The target is a histidine kinase.

Target sequence: MARVLIVDDEFGIAELLDAVLSDDGHAVATAANGRQGLARVAADPPDLIFLDFMMPVMDGPAMLAALAGDPGTRGIPVVLMSSMPEETVRERAGGHAAFLRKPFRLKQVRDLVAALAPRDE

Starting minibinder: PPPGSLYTAEDRAILRRIRRRLSRRTIERILADARRRAARAREQRAPREIRRTEALMGEVIEALLEMPQ

The predicted pose of the binder on its target:
Amino acid sequence: MARVLIVDDEFGIAELLDAVLSDDGHAVATAANGRQGLARVAADPPDLIFLDFMMPVMDGPAMLAALAGDPGTRGIPVVLMSSMPEETVRERAGGHAAFLRKPFRLKQVRDLVAALAPRDE
Amino acid sequence: PPPGSLYTAEDRAILRRIRRRLSRRTIERILADARRRAARAREQRAPREIRRTEALMGEVIEALLEMPQ
Repeated sequence: MARVLIVDDEFGIAELLDAVLSDDGHAVATAANGRQGLARVAADPPDLIFLDFMMPVMDGPAMLAALAGDPGTRGIPVVLMSSMPEETVRERAGGHAAFLRKPFRLKQVRDLVAALAPRDE
Repeated sequence: PPPGSLYTAEDRAILRRIRRRLSRRTIERILADARRRAARAREQRAPREIRRTEALMGEVIEALLEMPQ
């Protein structure tokens, strides 16, 4: 079981990821933009973040930079999500633990949580 | 399996399991959103990758509607 935060303004993606990860027994929270995402991290730090690249109000690169700039949050692994190639994304963002290109397979999401979330002992 | 299919038998098995977690109303909202995004991408003549992404999301959501609850 891991605590997972999904930051994506696409209602459909957020609901689908929530359903898949909740079915695996993870605790899931969602946010519609980077500002809401940072507020949720401060209130209830997750073990892993799925972060969309393009969002209104505060986009993925801005949120990623804010997380990296804070010692309390820079250790949280971030999966960056985008419909654009990773090479394009890396022009504006770095430091993410993994990249998930849209459209993605549901198995990929489950595998990323298993690989990046802290293990229970 | 047809070329270009987004979801394998494994992905479809995942969809069948999570279908019970989603109300029909929630699935209909997701589908409406996916259709709006696809229409916007066509109107704006978005890049091919964006249009493909939006179309494939619609296919996933339509598959969810066809599954028994």

All structures and binding outcomes here are predictions from modelled interfaces, not measurements.

The first mutant carried I50H, in helix 3 of the binder, where the isoleucine only grazed target S83. It was predicted to be deleterious relative to the starting design, which remained the template. The mutant could not be placed reliably on the target, and so slight an original contact did not explain the loss.

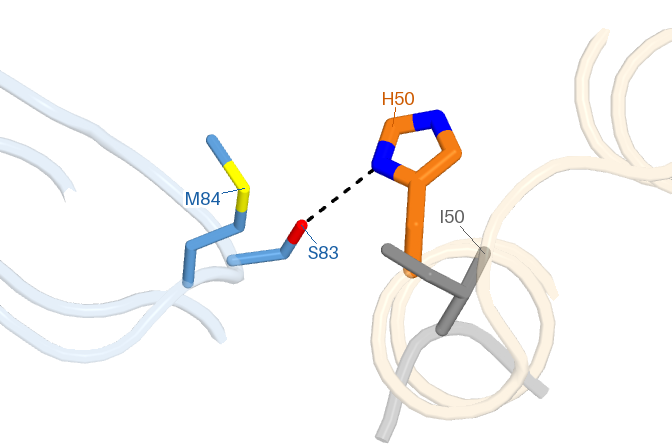
I50H beside target S83 and M84, with the old side chain in gray, the new one in orange and target residues in blue. Throughout, dashed lines are the polar contacts of just the one model drawn; the text follows the consensus of the predictions, so the two can differ.

L56W replaced a helix 3 leucine that rested on target P103. The result was a large predicted gain, and this mutant became the template. The tryptophan kept P103 and also reached target I13 and F104. Nearby, binder E49 picked up target M84, R52 met P103, and T53 formed a hydrogen bond to S83, although binder T8 lost target R105. The broad indole ring probably covered a hydrophobic patch that leucine was too small to span.

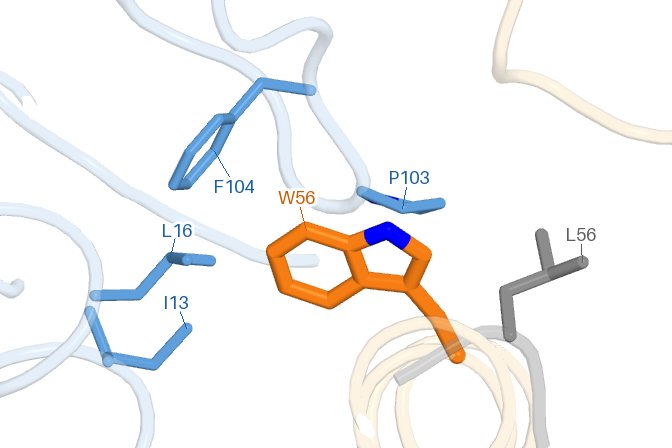
L56W with target I13, L16, P103 and F104.

The next mutant combined L22I, I30M and E49P. Binder L22, in the loop after helix 1, had touched target A19; I30, in helix 2, lay against F11, G12 and E15; and E49, in helix 3, sat on S83 and M84. Together they were predicted to be strongly beneficial, and all three were carried into the template. Each new residue kept its predecessor's partners, while binder D11 added packing against target L106, T26 gained F11, and L6 lost P103. Proline may have steadied the early part of helix 3, or the new shapes may have adjusted the fit, but no single mutation could be credited.

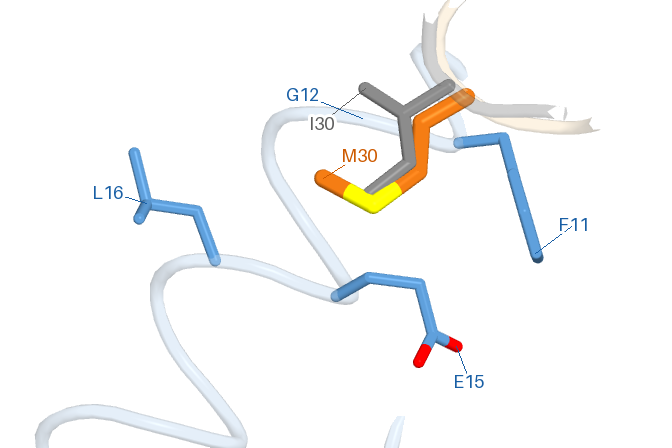
I30M with target F11, G12, E15 and L16.

D11W, R17K and T26I came together. In helix 1, binder D11 had nestled against target R105 and L106, making a salt bridge to the former and a hydrogen bond to the latter's backbone. Binder R17 paired with target D23 near the like-charged R110, and T26 in helix 2 touched F11 and E15. A large predicted loss followed, so the template stood. K17 kept the salt bridge and I26 kept its neighbours, whereas W11 gave up the aspartate's polar contacts for packing on target L16, F104 and L106 and a hydrogen bond to the F104 backbone. Binder I14 and L15 also lost target K107 and L106, respectively. A bulky ring displacing a charged anchor was the likeliest cause, though it was not tested alone.

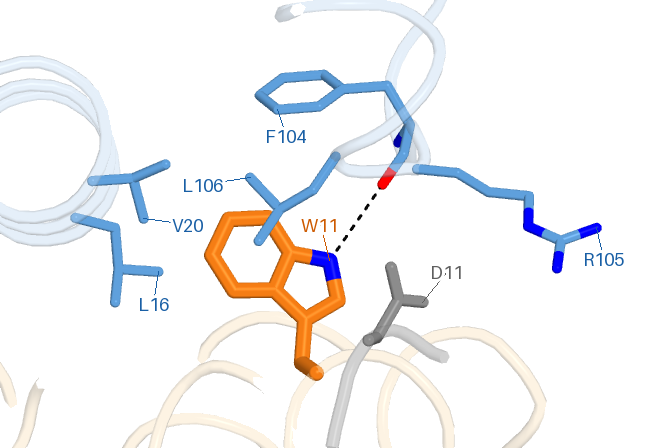
D11W with target L16, V20, F104, R105 and L106.

Another mutant carried I18L, R52V and W56Y. Binder I18, in helix 1, had contacted target A19, V20 and D23, and R52 leaned on P103. In this template W56 covered L16 as well as I13, P103 and F104. The set was predicted to be strongly deleterious. L18 retained the same partners, but V52 had no lasting contact, Y56 held only P103, and binder V60 came off target L16. The damage seemed to centre on helix 3, where the smaller, more polar tyrosine ring did not reproduce the indole's coverage.

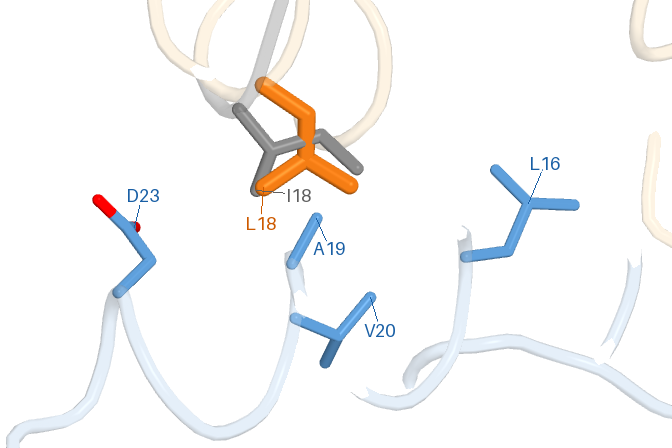
I18L with target L16, A19, V20 and D23.

W56M changed only the tryptophan spanning target I13, L16, P103 and F104. It gave a predicted loss. Methionine touched just P103, and binder R52 and V60 lost P103 and L16, respectively. New contacts from binder L6 to target R105 and L106, and from P47 to M84, did not compensate. This suggested that the site rewarded a large, flat surface more than hydrophobicity alone.

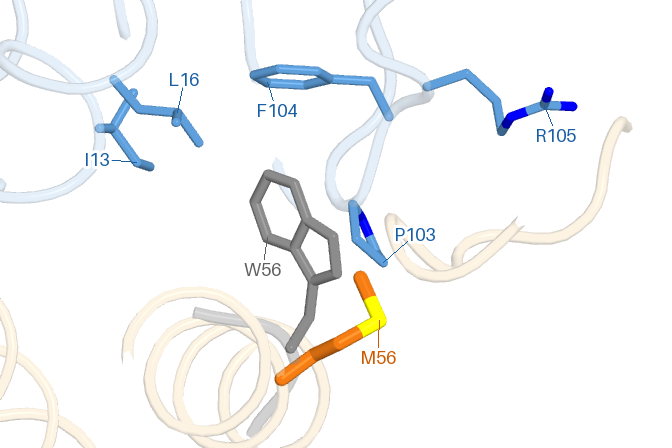
W56M with target I13, L16, P103, F104 and R105.

D11P, D33P and R37L altered the binder's anchor on target R105 and L106 along with two helix 2 positions. D33 had brushed target E10, F11 and G12, while R37 made salt bridges to target D9 and E10 and a hydrogen bond to the D9 backbone. The predicted loss was large. No trustworthy pose emerged, leaving the new contacts unknown. Prolines may have disrupted both helices, and neither P11 nor L37 could supply the original charge.

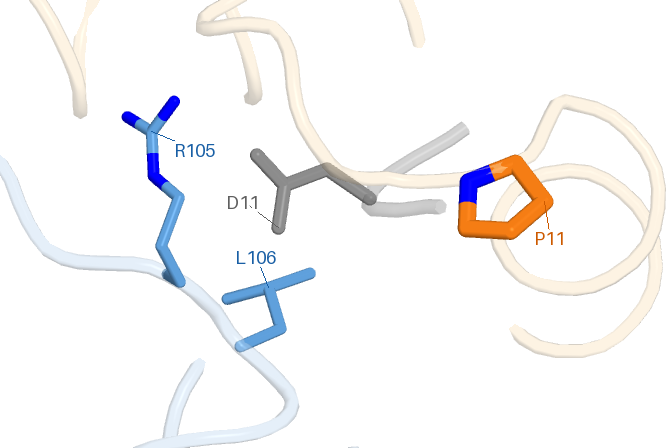
D11P, overlaid on the template's pose, with target R105 and L106.

R21M replaced an arginine at the end of helix 1 that lay along target A19, S22 and D23 and formed a salt bridge with D23. It was predicted to be neutral, and the template kept arginine. Methionine still touched S22 and D23, while binder W56 lost target L16. The salt bridge appeared dispensable, perhaps because binder R17 also paired with D23.

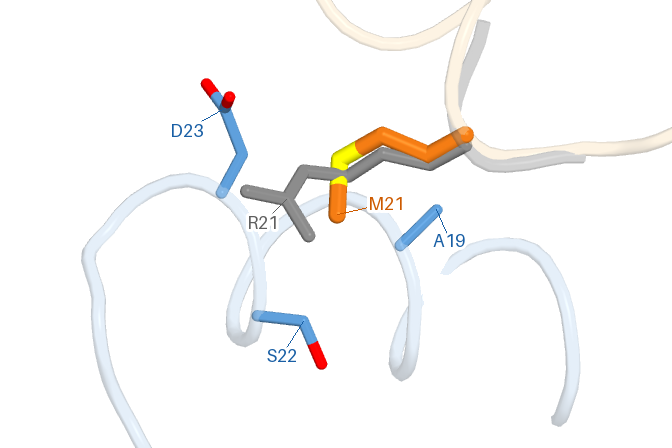
R21M with target A19, S22 and D23.

T8S, T26Y and M30I were tried as a set. Binder T8, in the N-terminal loop, had touched target R105, T26 contacted F11 and E15, and M30 covered F11, G12 and E15. This mutant was predicted to be strongly deleterious. S8 made no steady contact, Y26 hydrogen-bonded to E15 but left F11, and I30 missed G12. Binder D11 also lost its salt bridge to target R105, I14 lost K107, and R21 stopped packing against D23, despite a new salt bridge from binder E10 to target R110. The loosening seemed widespread and could not be assigned to one mutation.

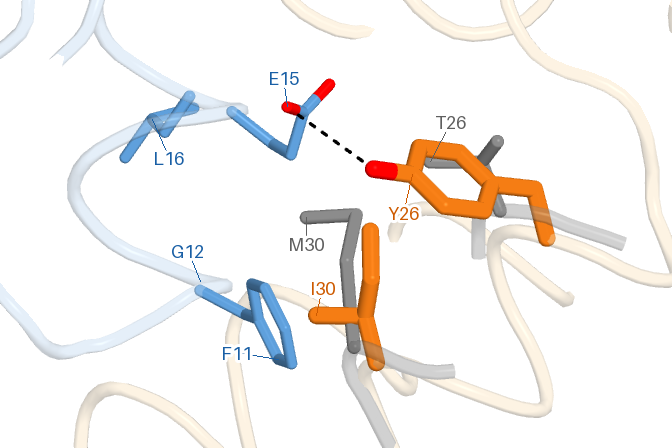
M30I and T26Y with target F11, G12, E15 and L16.

I50V, E54H and W56M all fell in helix 3. I50 had skimmed target S83 and M84, E54 sat near the like-charged target E10, and W56 occupied its hydrophobic patch. The outcome was a predicted loss. V50 remained peripheral and H54 formed a hydrogen bond to target E10, but M56 again held only P103. Since W56M alone was also predicted to be deleterious, relieving the repulsion apparently did not make up for the missing indole.

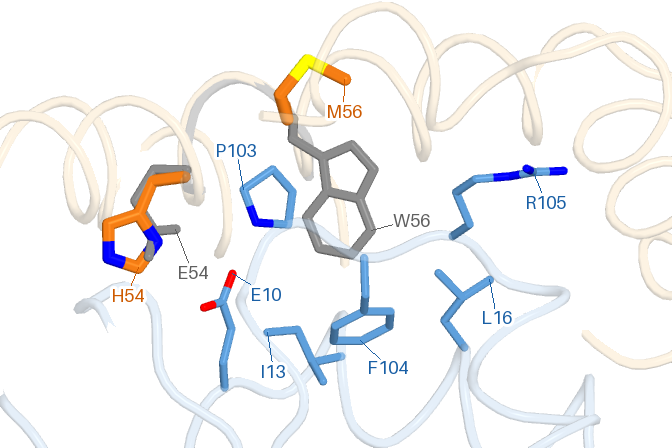
W56M and E54H with target E10, I13, L16, P103, F104 and R105.

V60K changed a helix 3 valine that rested against target L16. The mutation was predicted to be deleterious. Lysine hardly met L16, binder W56 lost that residue too, and binder D11 lost its salt bridge to target R105. A long, charged side chain was probably a poor match for this nonpolar spot.

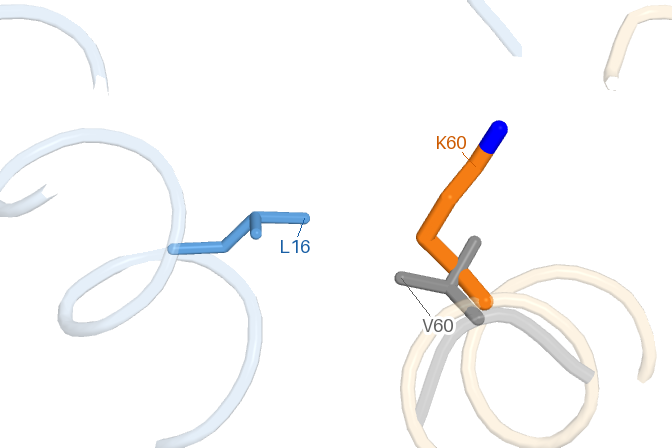
V60K with target L16.

T53L replaced the helix 3 threonine that hydrogen-bonded to target S83 and touched K102. Predicted binding was essentially unchanged, and the mutation was not kept. Leucine gave up the hydrogen bond but contacted both K102 and P103, so added packing may have balanced the lost polar contact.

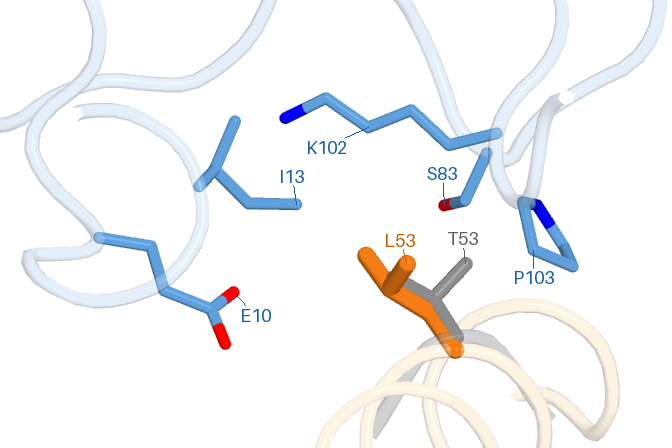
T53L with target E10, I13, S83, K102 and P103.

M30D put an aspartate where methionine had covered target F11, G12 and E15. The prediction was neutral, and methionine stayed in the template. D30 still touched F11 and G12 but sat near the negative E15, while binder T26 and R29 lost F11 and I14 lost K107. The contacts did not explain this tolerance, but it argued against a strict need for methionine.

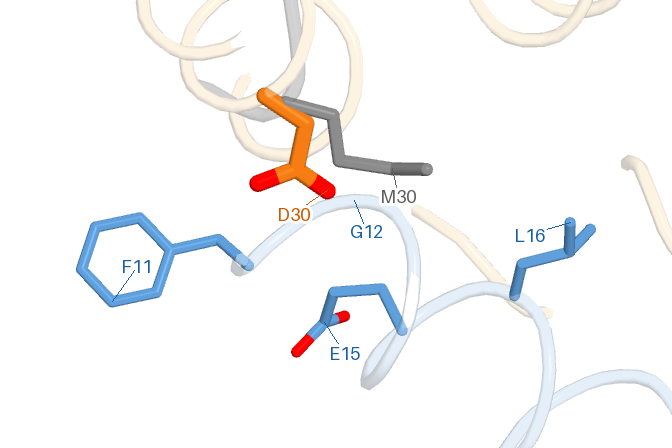
M30D with target F11, G12, E15 and L16.

E10N, M30R and E54D changed one position in each helix. The binder's E10 had leaned on target K107, M30 lay over F11, G12 and E15, and E54 was close to the target's E10. They produced a large predicted loss. The pose was too uncertain to read contacts from. Given that aspartate was tolerated at position 30, arginine's bulk beside target G12 was a more plausible problem than polarity itself, though either other mutation could have contributed.

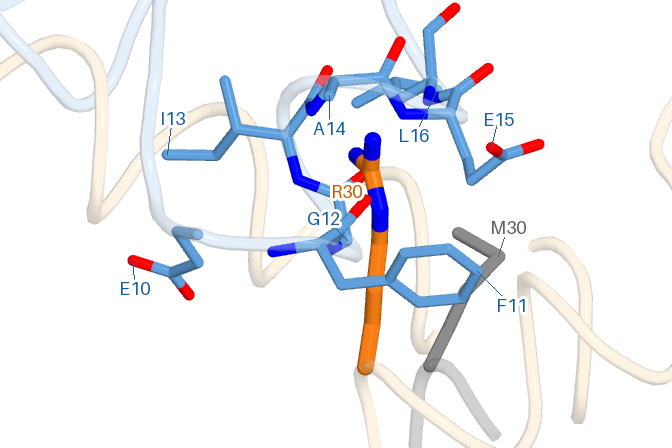
M30R, overlaid on the template's pose, with target residues E10 through L16.

E10D, I18E and E54N revisited the binder glutamates near target K107 and E10, and also changed the isoleucine on target A19, V20 and D23. This combination was predicted to be strongly deleterious. Neither D10 nor N54 held a steady contact, and E18 stayed on A19 and V20 while bringing its charge close to D23. Packing also disappeared between binder D11 and target L106, I14 and K107, and V60 and L16. A carboxylate on a nonpolar surface beside another acid was a likely contributor, although it was not isolated.

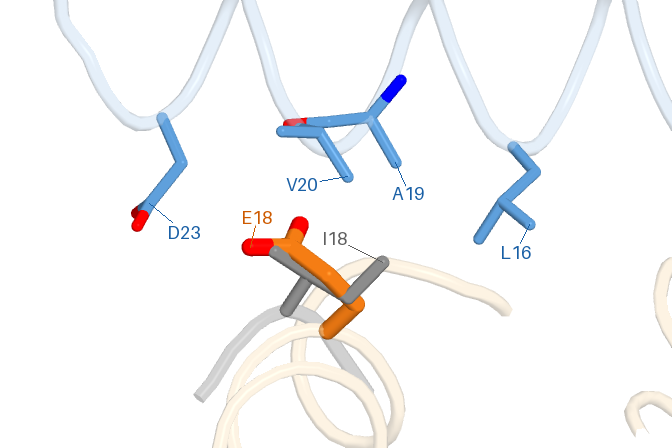
I18E with target L16, A19, V20 and D23.

Y7H, R17M and D33E formed another mutant. Binder Y7, in the N-terminal loop, had grazed target R105, R17 paired with D23, and D33 lightly touched target E10, F11 and G12. The set was predicted to be neutral and was not adopted. H7 had no stable partner, M17 lay on A19, V20 and D23, and E33 hydrogen-bonded to the F11 and G12 backbone while approaching the negative target E10. Binder T8 gained a hydrogen bond to target R105, but D11 and L15 lost their hold on L106. Gains and losses may simply have cancelled.

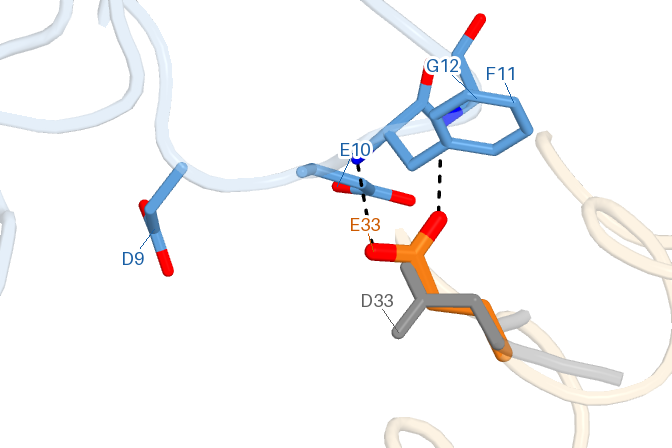
D33E with target D9, E10, F11 and G12.

I14Y, R21L and W56I were also combined. Binder I14, in helix 1, had touched target L106 and K107, R21 contacted A19, S22 and D23, and W56 spanned I13, L16, P103 and F104. A large loss was predicted. Y14 shifted to V20, L106 and R110, L21 kept A19 and D23 without the salt bridge, and I56 reached only P103. Binder D11 lost its contacts with target L106, and binder E10 lost K107. Removing the indole probably accounted for part of the loss, and tyrosine may have crowded the D11 anchor.

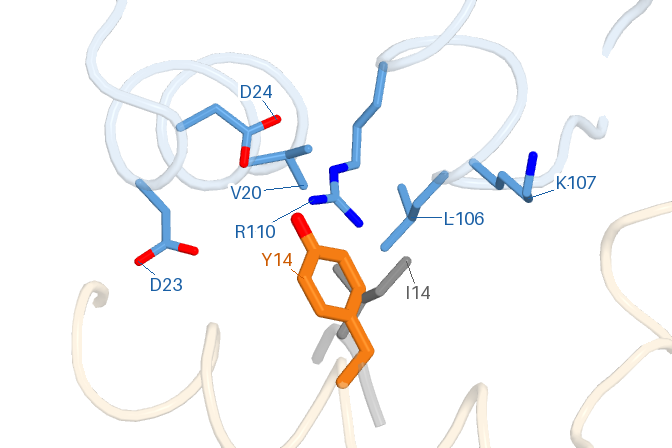
I14Y with target V20, D23, D24, L106, K107 and R110.

The best design overall was the template carrying L22I, I30M, E49P and L56W. It showed a large predicted gain over the start, and its interface was modelled with confidence.

Final sequence: PPPGSLYTAEDRAILRRIRRRISRRTIERMLADARRRAARAREQRAPRPIRRTEAWMGEVIEALLEMPQ

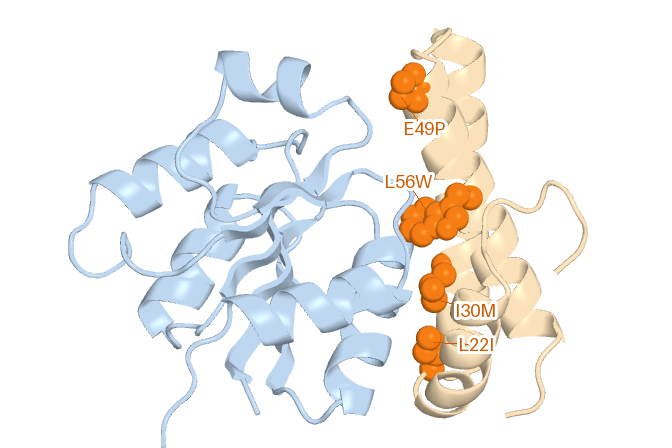
The final complex, with the target in pale blue, the binder in pale orange and the side chains changed by L22I, I30M, E49P and L56W as orange spheres.

For this target, the predictions most clearly favored tryptophan at binder position 56, spanning target I13, L16, P103 and F104, with a compact nonpolar residue such as valine at 60 against L16. Less directly, the combined mutants supported aspartate at binder position 11 for target R105 and the L106 backbone, aliphatic residues at 14 and 18 for L106 and the A19/V20 surface, and arginine at 37 for target D9 and E10. Binder I22, M30 and P49 were favored as a group, while positions 21, 30 and 53 each tolerated a quite different side chain. The predictions disfavored smaller residues at 56, lysine at 60 and histidine at 50. With less certainty, they also argued against aromatics at 11, 14 or 26, an acid at 18, arginine at 30, and prolines at 11 or 33.